Designing a nanobody against the UPF0102 protein HRbin20_01499

Target, a bacterial protein or possibly one domain of it: MDRHSTGRRGEHLAEQFLLEQGYRIVTRNFRLGRHGEIDLIAYDGAALVFIEVKYRRTATYGTPEDAITAAKRRQLRRIAEGFLAITALEAREYRFDVIAIEEGADGSIAIRHWRNAFW

Starting nanobody, numbered sequentially along the chain: QVQLVESGGGSVQAGGSLRLSCAASGYTSSIKAMGWFRQAPGKEREGVAALITDDGITYYADSVKGRFTVSLDNAKNTVYLQMNSLKPEDTALYYCAARVSSTKRLGVGGGYDYWGQGTQVTVSA

In silico complex, binder last:
């Protein structure tokens, strides 16, 4: 794995995890100009899910949603709004999830998935 | 409710420009987003550009980024699509759409509630 693509490794692992859980990936790294990007967008059945991926190379634990500031939440909501405006996609429900990935020194992978983590 | 009237379509040579207009009337204060969509023969309808009405933020499909510009004239309740450097691949029926619905979670709901009849854009090689 290329070291400068560490963020992309986390996103790849999260994507594989979601596919295994039956999600359907809609897009990756959706960018809204200077507002930033959403790491993954996927359907979980009838729900359209906007996903923030947190990747760490440590055994240290914490809840990823606790690290997401009010400003970051507003930013991600704005990007999701833009995505819906351009695609015209419809869903019964919209939610934001966080996927936390911890890779140990031995290469072990721990994945935690926080459904409906913030709004 | 909301009515959308499109104009400005036509035929143009590759490399040319056109400006589409979409005048909104009726319950226009309820509009949260306006968008431009297109459908070429045998293809699915796709989003081209969109604008959020309360803050003017715009979005573009990758295929038109840098060539097309969406803008809003609030005084006229009219959204424009300026199309520059047109290519034969831009040939399609272009629709204006308005979204008024929202969910509690995002402030802008899914889908578009009102659609225009479409205006044809034809770009010849």
């Amino acid at each position: 794995m290329d070291r400068h693509s560490t963020g992309r490794r986390g996103e790849h692992l999260a994507e594989q995890f979601l596919l295994e859980q039956g999600y359907r990936i809609v897009t990756r790294n959706f960018r809204l100009g200077r507002h930033g990007e959403i790491d993954l967008i996927a359907y979980d059945g009838a729900a359209l899910v906007f996903i923030e991926v947190k990747y760490r190379r440590t055994a240290t634990y914490g809840t990823p949603e606790d690290a997401i500031t009010a400003a970051k939440r507003r930013q991600l909501r704005r990007i999701a709004e833009g995505f819906l405006a351009i695609t015209a996609l419809e869903a019964r429900e919209y939610r934001f999830d966080v996927i936390a990935i911890e890779e140990g020194a031995d290469g072990s992978i721990a994945i935690r998935h926080w459904r409906n983590a913030f709004w | 409710q909301v009515q959308l009237v499109e104009s400005g379509g036509g035929s143009v040579q590759a490399g040319g420009s056109l400006r589409l207009s979409c005048a909104a009337s009726g319950y226009t204060s309820s509009i949260k987003a306006m968008g431009w969509f297109r459908q070429a023969p045998g293809k699915e309808r796709e989003g081209v550009a969109a604008l959020i009405t309360d803050d003017g933020i715009t979005y573009y499909a990758d295929s038109v980024k840098g060539r097309f510009t969406v803008s809003l004239d609030n005084a006229k309740n009219t959204v424009y699509l300026q199309m520059n450097s047109l290519k034969p691949e831009d040939t399609a029926l272009y629709y204006c759409a308005a979204r008024v619905s929202s969910t509690k979670r995002l402030g802008v709901g899914g889908g578009y509630d009102y659609w225009g009849q479409g205006t044809q854009v034809t770009v010849s090689a």

The target site combined a helical face, including R78, E81, G82, A85 and I86, with strand residues such as L32, Y94 and F96 and loop residues such as A88 and W119. The binder's CDR2 lay against L32 and the helix, while CDR3 reached from the helix to Y94 and W119. Every structure and binding outcome here was computed, and none came from measurement. Substitutions always refer to the binder, and each variant was compared with the working design, the best one up to that point.

Variant 1. G109M left predicted binding essentially unchanged. Glycine in this CDR3 position only grazed target Y94, and methionine did the same, so the added side chain apparently found little to grip.

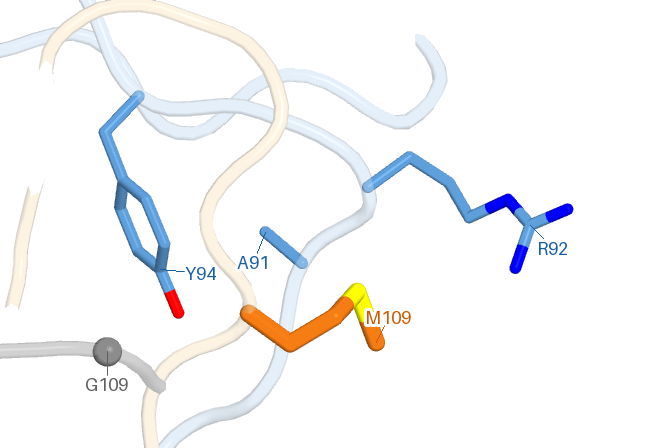
G109M near target A91, R92 and Y94, with the old binder overlaid on the new pose (old side chain gray, new orange, target residues blue). Throughout, dashed lines are the polar contacts of just the one model drawn; the description keeps to bonds found in a majority of the models.

Variant 2. G110Y/Y112M was strongly disfavored by the calculation. In CDR3, the G110 backbone had hydrogen-bonded to target Y94, while Y112 had bonded to the backbone of target A85 and rested against A85 and A88. The variant could not be placed reliably. Methionine lacks tyrosine's hydroxyl and ring, but either substitution might have been responsible.

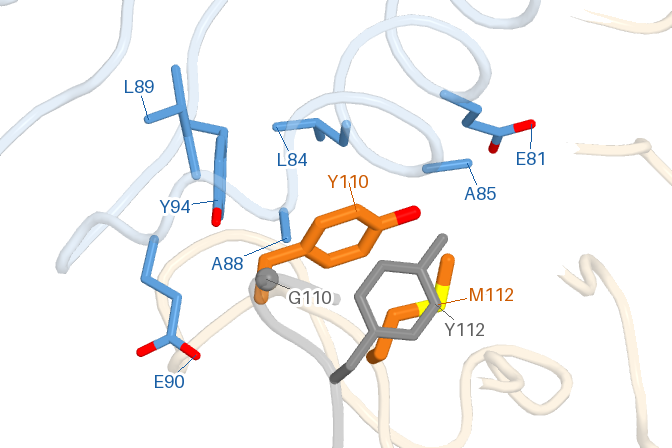
G110Y/Y112M with target A85, A88 and Y94.

Variant 3. Y59W made predicted binding much weaker. The CDR2 tyrosine had lain against target L32, G82 and A85, and with tryptophan no dependable pose emerged. The larger ring may not have fitted so close to the helix.

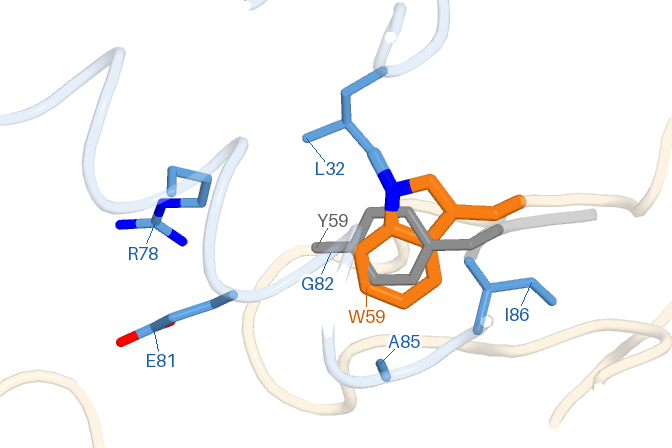
Y59W with target L32, G82, A85 and I86.

Variant 4. Y59R/G111N gave a far poorer predicted binder. G111 in CDR3 had only brushed target A88, L89 and E90, and the variant's placement was too uncertain to show new contacts. A charged arginine seemed ill suited to the nonpolar patch under position 59, though its effect could not be separated from asparagine's.

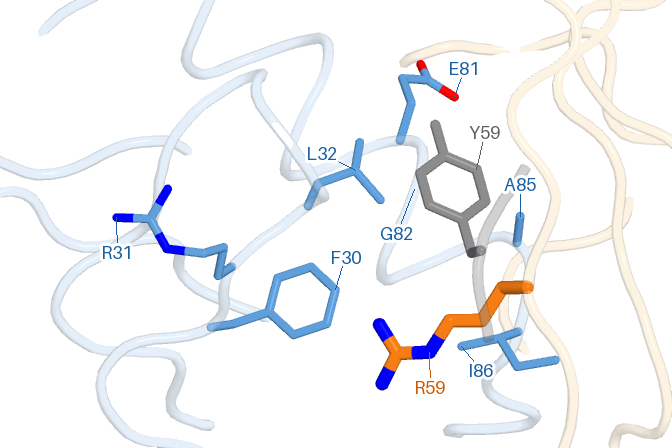
Y59R with target L32, E81, G82 and I86.

Variant 5. G110Y alone had no appreciable predicted effect. The backbone hydrogen bond to target Y94 gave way to packing against that residue, perhaps an even exchange. This tolerance pointed to Y112M as the likelier problem in variant 2.

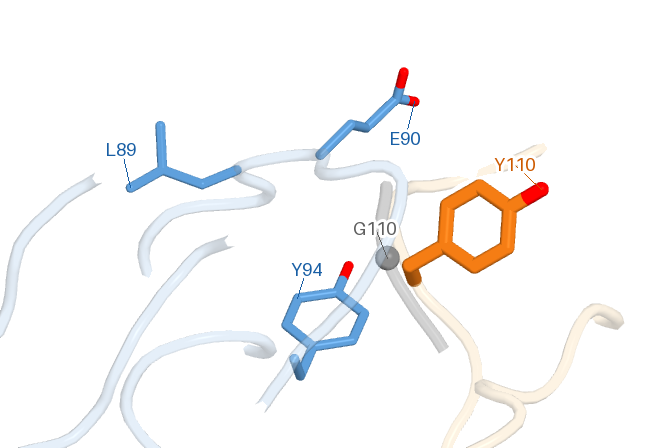
G110Y with target L89, E90 and Y94.

Variant 6. With Y59I, predicted binding was much stronger. Isoleucine kept the contacts with target L32 and G82 and traded A85 for I86. Binder I57 also reached target L32 and H35, and binder R99 formed a salt bridge with target E81, although binder R105 left target W119. A compact, branched side chain probably let CDR2 settle better on this nonpolar patch. This became the working design.

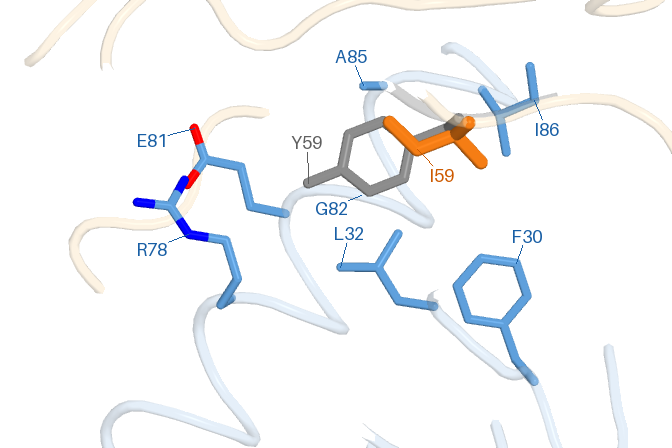
Y59I with target L32, G82, A85 and I86.

Variant 7. L106I/V108A was neither favored nor disfavored by the calculation. In CDR3, L106 had touched target Y94, F96 and W119, whereas isoleucine kept only Y94. Alanine lost the hold of V108 on target E81 and L84. Binder R105 returned to W119, which may have offset the losses, and the working design stayed as it was.

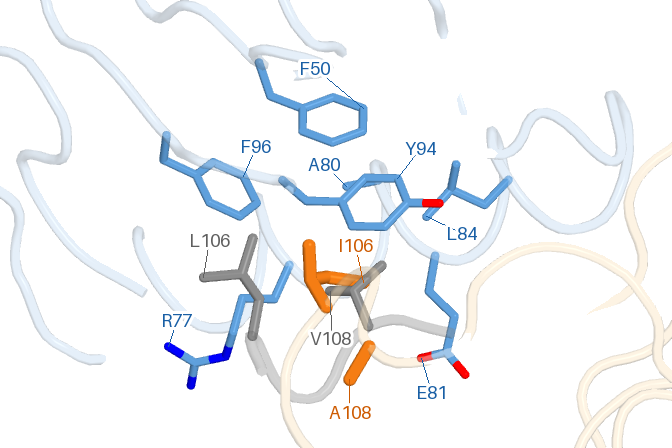
L106I/V108A with target E81, L84, Y94 and F96.

Variant 8. For A50Y, the predicted effect was large and negative. The CDR2 alanine had sat against target A85 and I86, and the tyrosine variant had no trustworthy placement. A space suited to a methyl group probably could not take a ring.

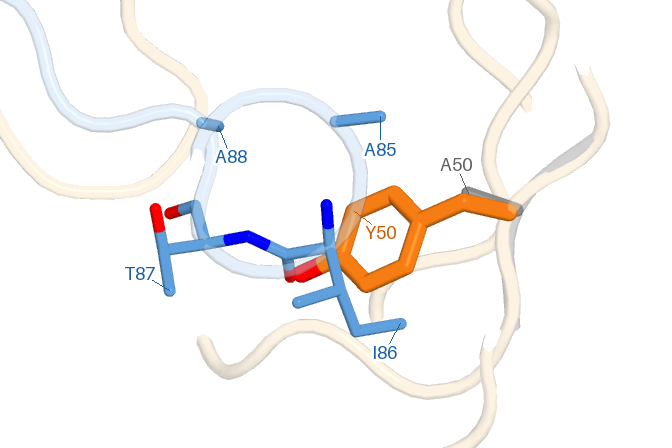
A50Y with target A85 and I86, the variant overlaid on the earlier design's pose.

Variant 9. I59L/V108G weakened predicted binding. Leucine met the same target residues as isoleucine, L32, G82 and I86. Glycine gave up valine's packing against target E81 and L84 and merely skimmed Y94, and binder G111 lost a backbone hydrogen bond with target L89. A looser CDR3 was a plausible cause, but leucine's different shape could also have contributed.

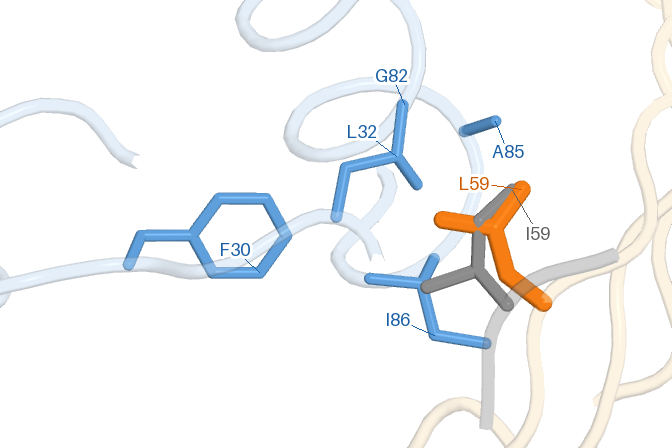
I59L with target L32, G82 and I86.

Variant 10. D55L/L106N was a better predicted binder. In CDR2, a salt bridge to target R78 was replaced by leucine packing against R78 and E81. In CDR3, asparagine left target F96 but kept W119 and hydrogen-bonded to N116 and the Y94 backbone, as an amide is well equipped to do. Binder K104 replaced R99 as the partner of target E81, and binder I52 reached target A85. Less helpfully, binder D54 approached the like-charged E81, and the G111 bond to target L89 disappeared. Neither substitution could be credited alone, and both joined Y59I in the working design.

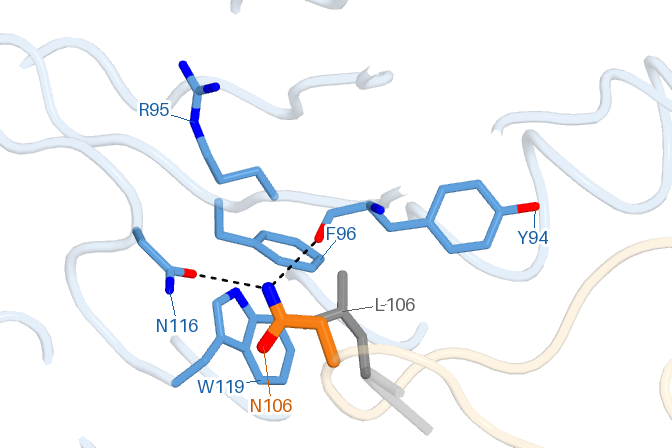
L106N with target Y94, F96, N116 and W119.

Variant 11. N106M/Y112L was heavily disfavored by the calculation. Methionine still touched target W119 but lost asparagine's hydrogen bonds. Leucine lost the bond to the target A85 backbone and made only glancing contact with A85 and T87. The binder shifted, and its K104 salt bridge to target E81 broke. Removing polar anchors from both positions probably unseated CDR3.

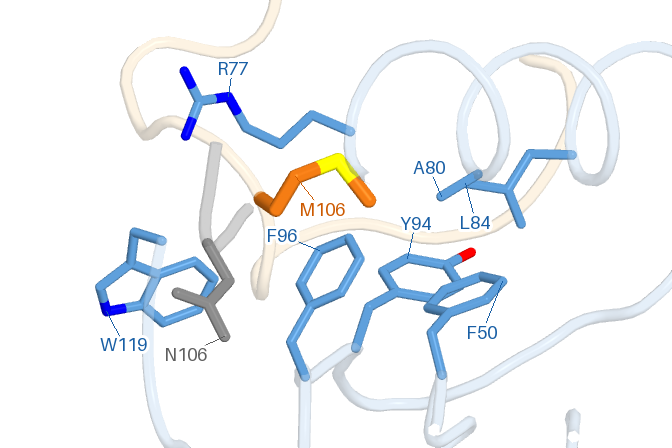
N106M with target Y94, F96 and W119.

Variant 12. N106V had a negative predicted effect. Valine made no lasting contact where asparagine had engaged target Y94, N116 and W119. Binder R105 lost Y94 and binder L55 lost target E81, although binder R99 regained its salt bridge. This single substitution suggested that asparagine's hydrogen bonds helped hold the loop in place.

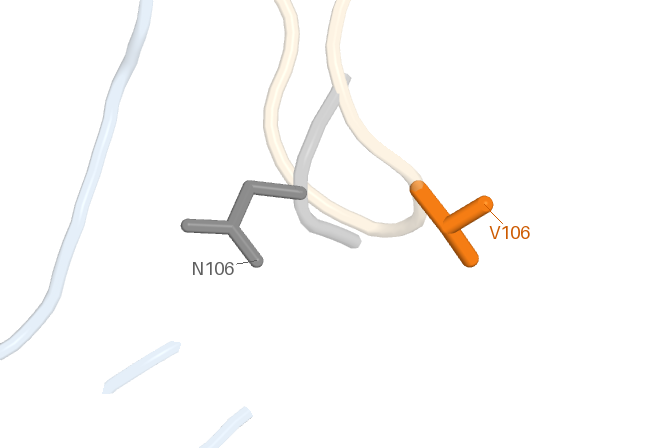
N106V with the old binder overlaid on the new pose and no target residue near enough to draw.

Variant 13. N106F/V108L made predicted binding far weaker. Phenylalanine lay against target R77 and W119 without asparagine's hydrogen bonds. Leucine added target A80, L84 and Y94 to valine's E81 and F96, while binder R99 again took over the E81 salt bridge from K104. The broader packing apparently did not make up for the lost polar contacts, or the added bulk itself fitted badly.

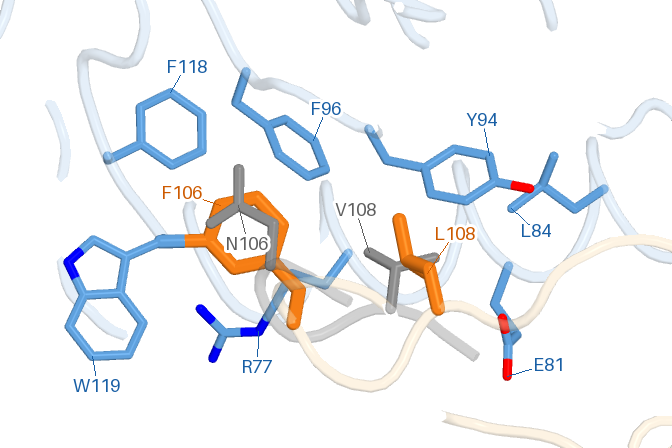
N106F/V108L with target R77, E81, Y94, F96 and W119.

Variant 14. L55S/R105Y left predicted binding about level. Serine lost leucine's contacts with target R78 and E81, while tyrosine lay against target Y94 as arginine had. Binder I52 left target A85, and binder G109 lost a backbone hydrogen bond to E81. The contacts did not explain why these losses cost so little. The working design was retained.

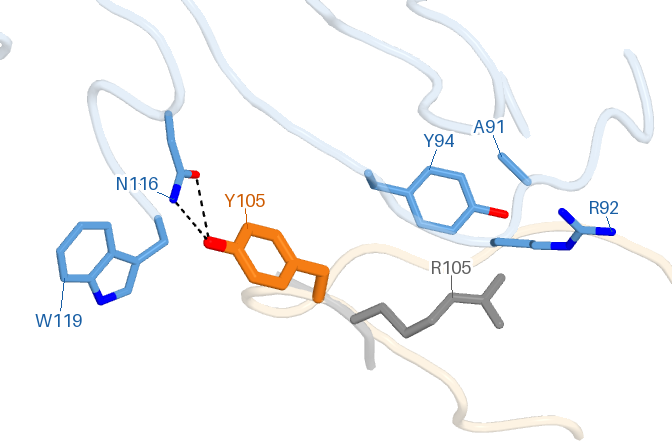
R105Y with target R92, Y94 and W119.

Variant 15. I59Y/N106F was a much poorer predicted binder. It replaced the isoleucine lying against target L32, G82 and I86 and the asparagine bonded to Y94 and N116, and no reliable pose remained. Variants 6 and 13 suggested that both substitutions could have contributed.

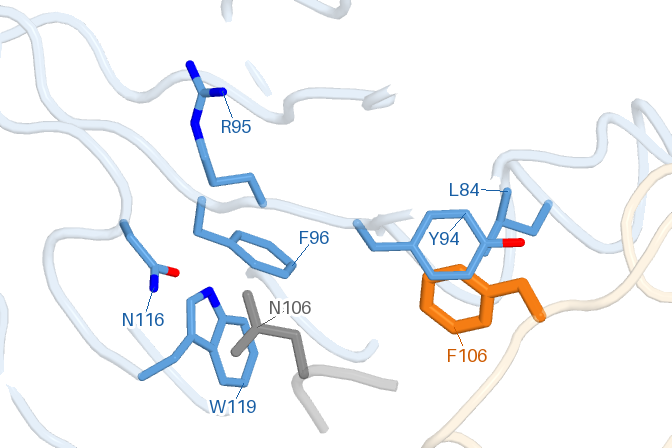
N106F with target Y94, N116 and W119, the variant overlaid on the earlier design's pose.

Variant 16. With Y112F, predicted binding was sharply weaker. Tyrosine had hydrogen-bonded to the target A85 backbone and rested against A85 and A88, whereas the phenylalanine variant could not be positioned with confidence. Since only the hydroxyl was removed, that bond was probably a key anchor.

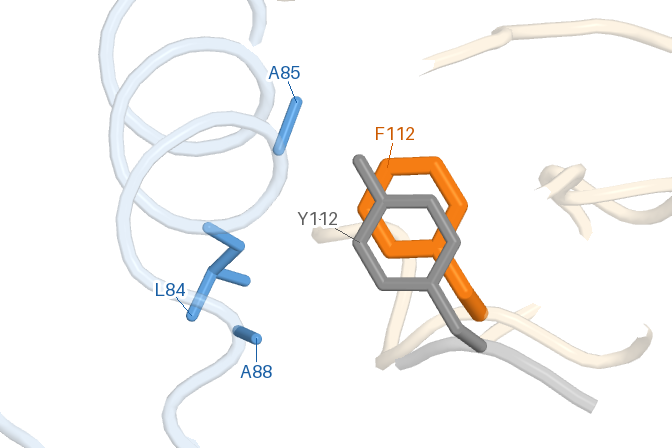
Y112F with target L84, A85 and A88.

The best design overall was variant 10, carrying D55L/Y59I/L106N. It was a far better predicted binder than the starting nanobody, with moderate confidence in its modelled interface.

Final sequence: QVQLVESGGGSVQAGGSLRLSCAASGYTSSIKAMGWFRQAPGKEREGVAALITDLGITIYADSVKGRFTVSLDNAKNTVYLQMNSLKPEDTALYYCAARVSSTKRNGVGGGYDYWGQGTQVTVSA

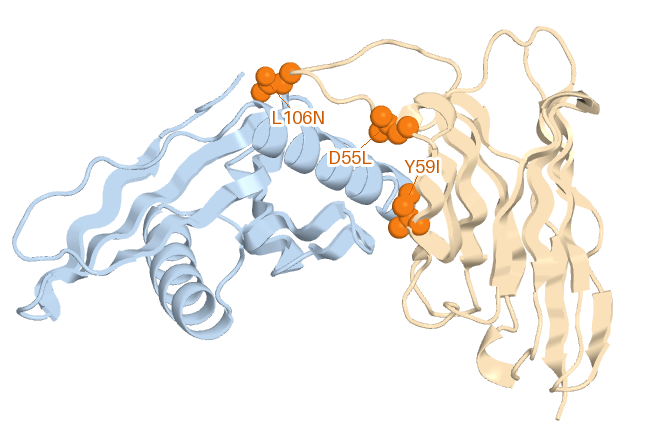
The whole final complex, with the target pale blue, the binder pale orange and side chains that differ from the start as orange spheres.

The predictions favored compact nonpolar side chains against the target's helix, together with well-placed hydrogen bonds from CDR3. In the binder, that meant isoleucine at 59 against target L32, G82 and I86, and a small alanine at 50 against A85 and I86. It also meant tyrosine at 112, with its hydroxyl on the target A85 backbone, and probably asparagine at 106, reaching target N116 and the Y94 backbone. Binder positions 55, 105, 109 and 110 appeared more tolerant, while 108 was changed only alongside other positions and remained uncertain. The calculations argued against large rings at 50 and 59, against losing the hydroxyl at 112, and against trading N106 for a nonpolar side chain, even in a variant with more packing overall.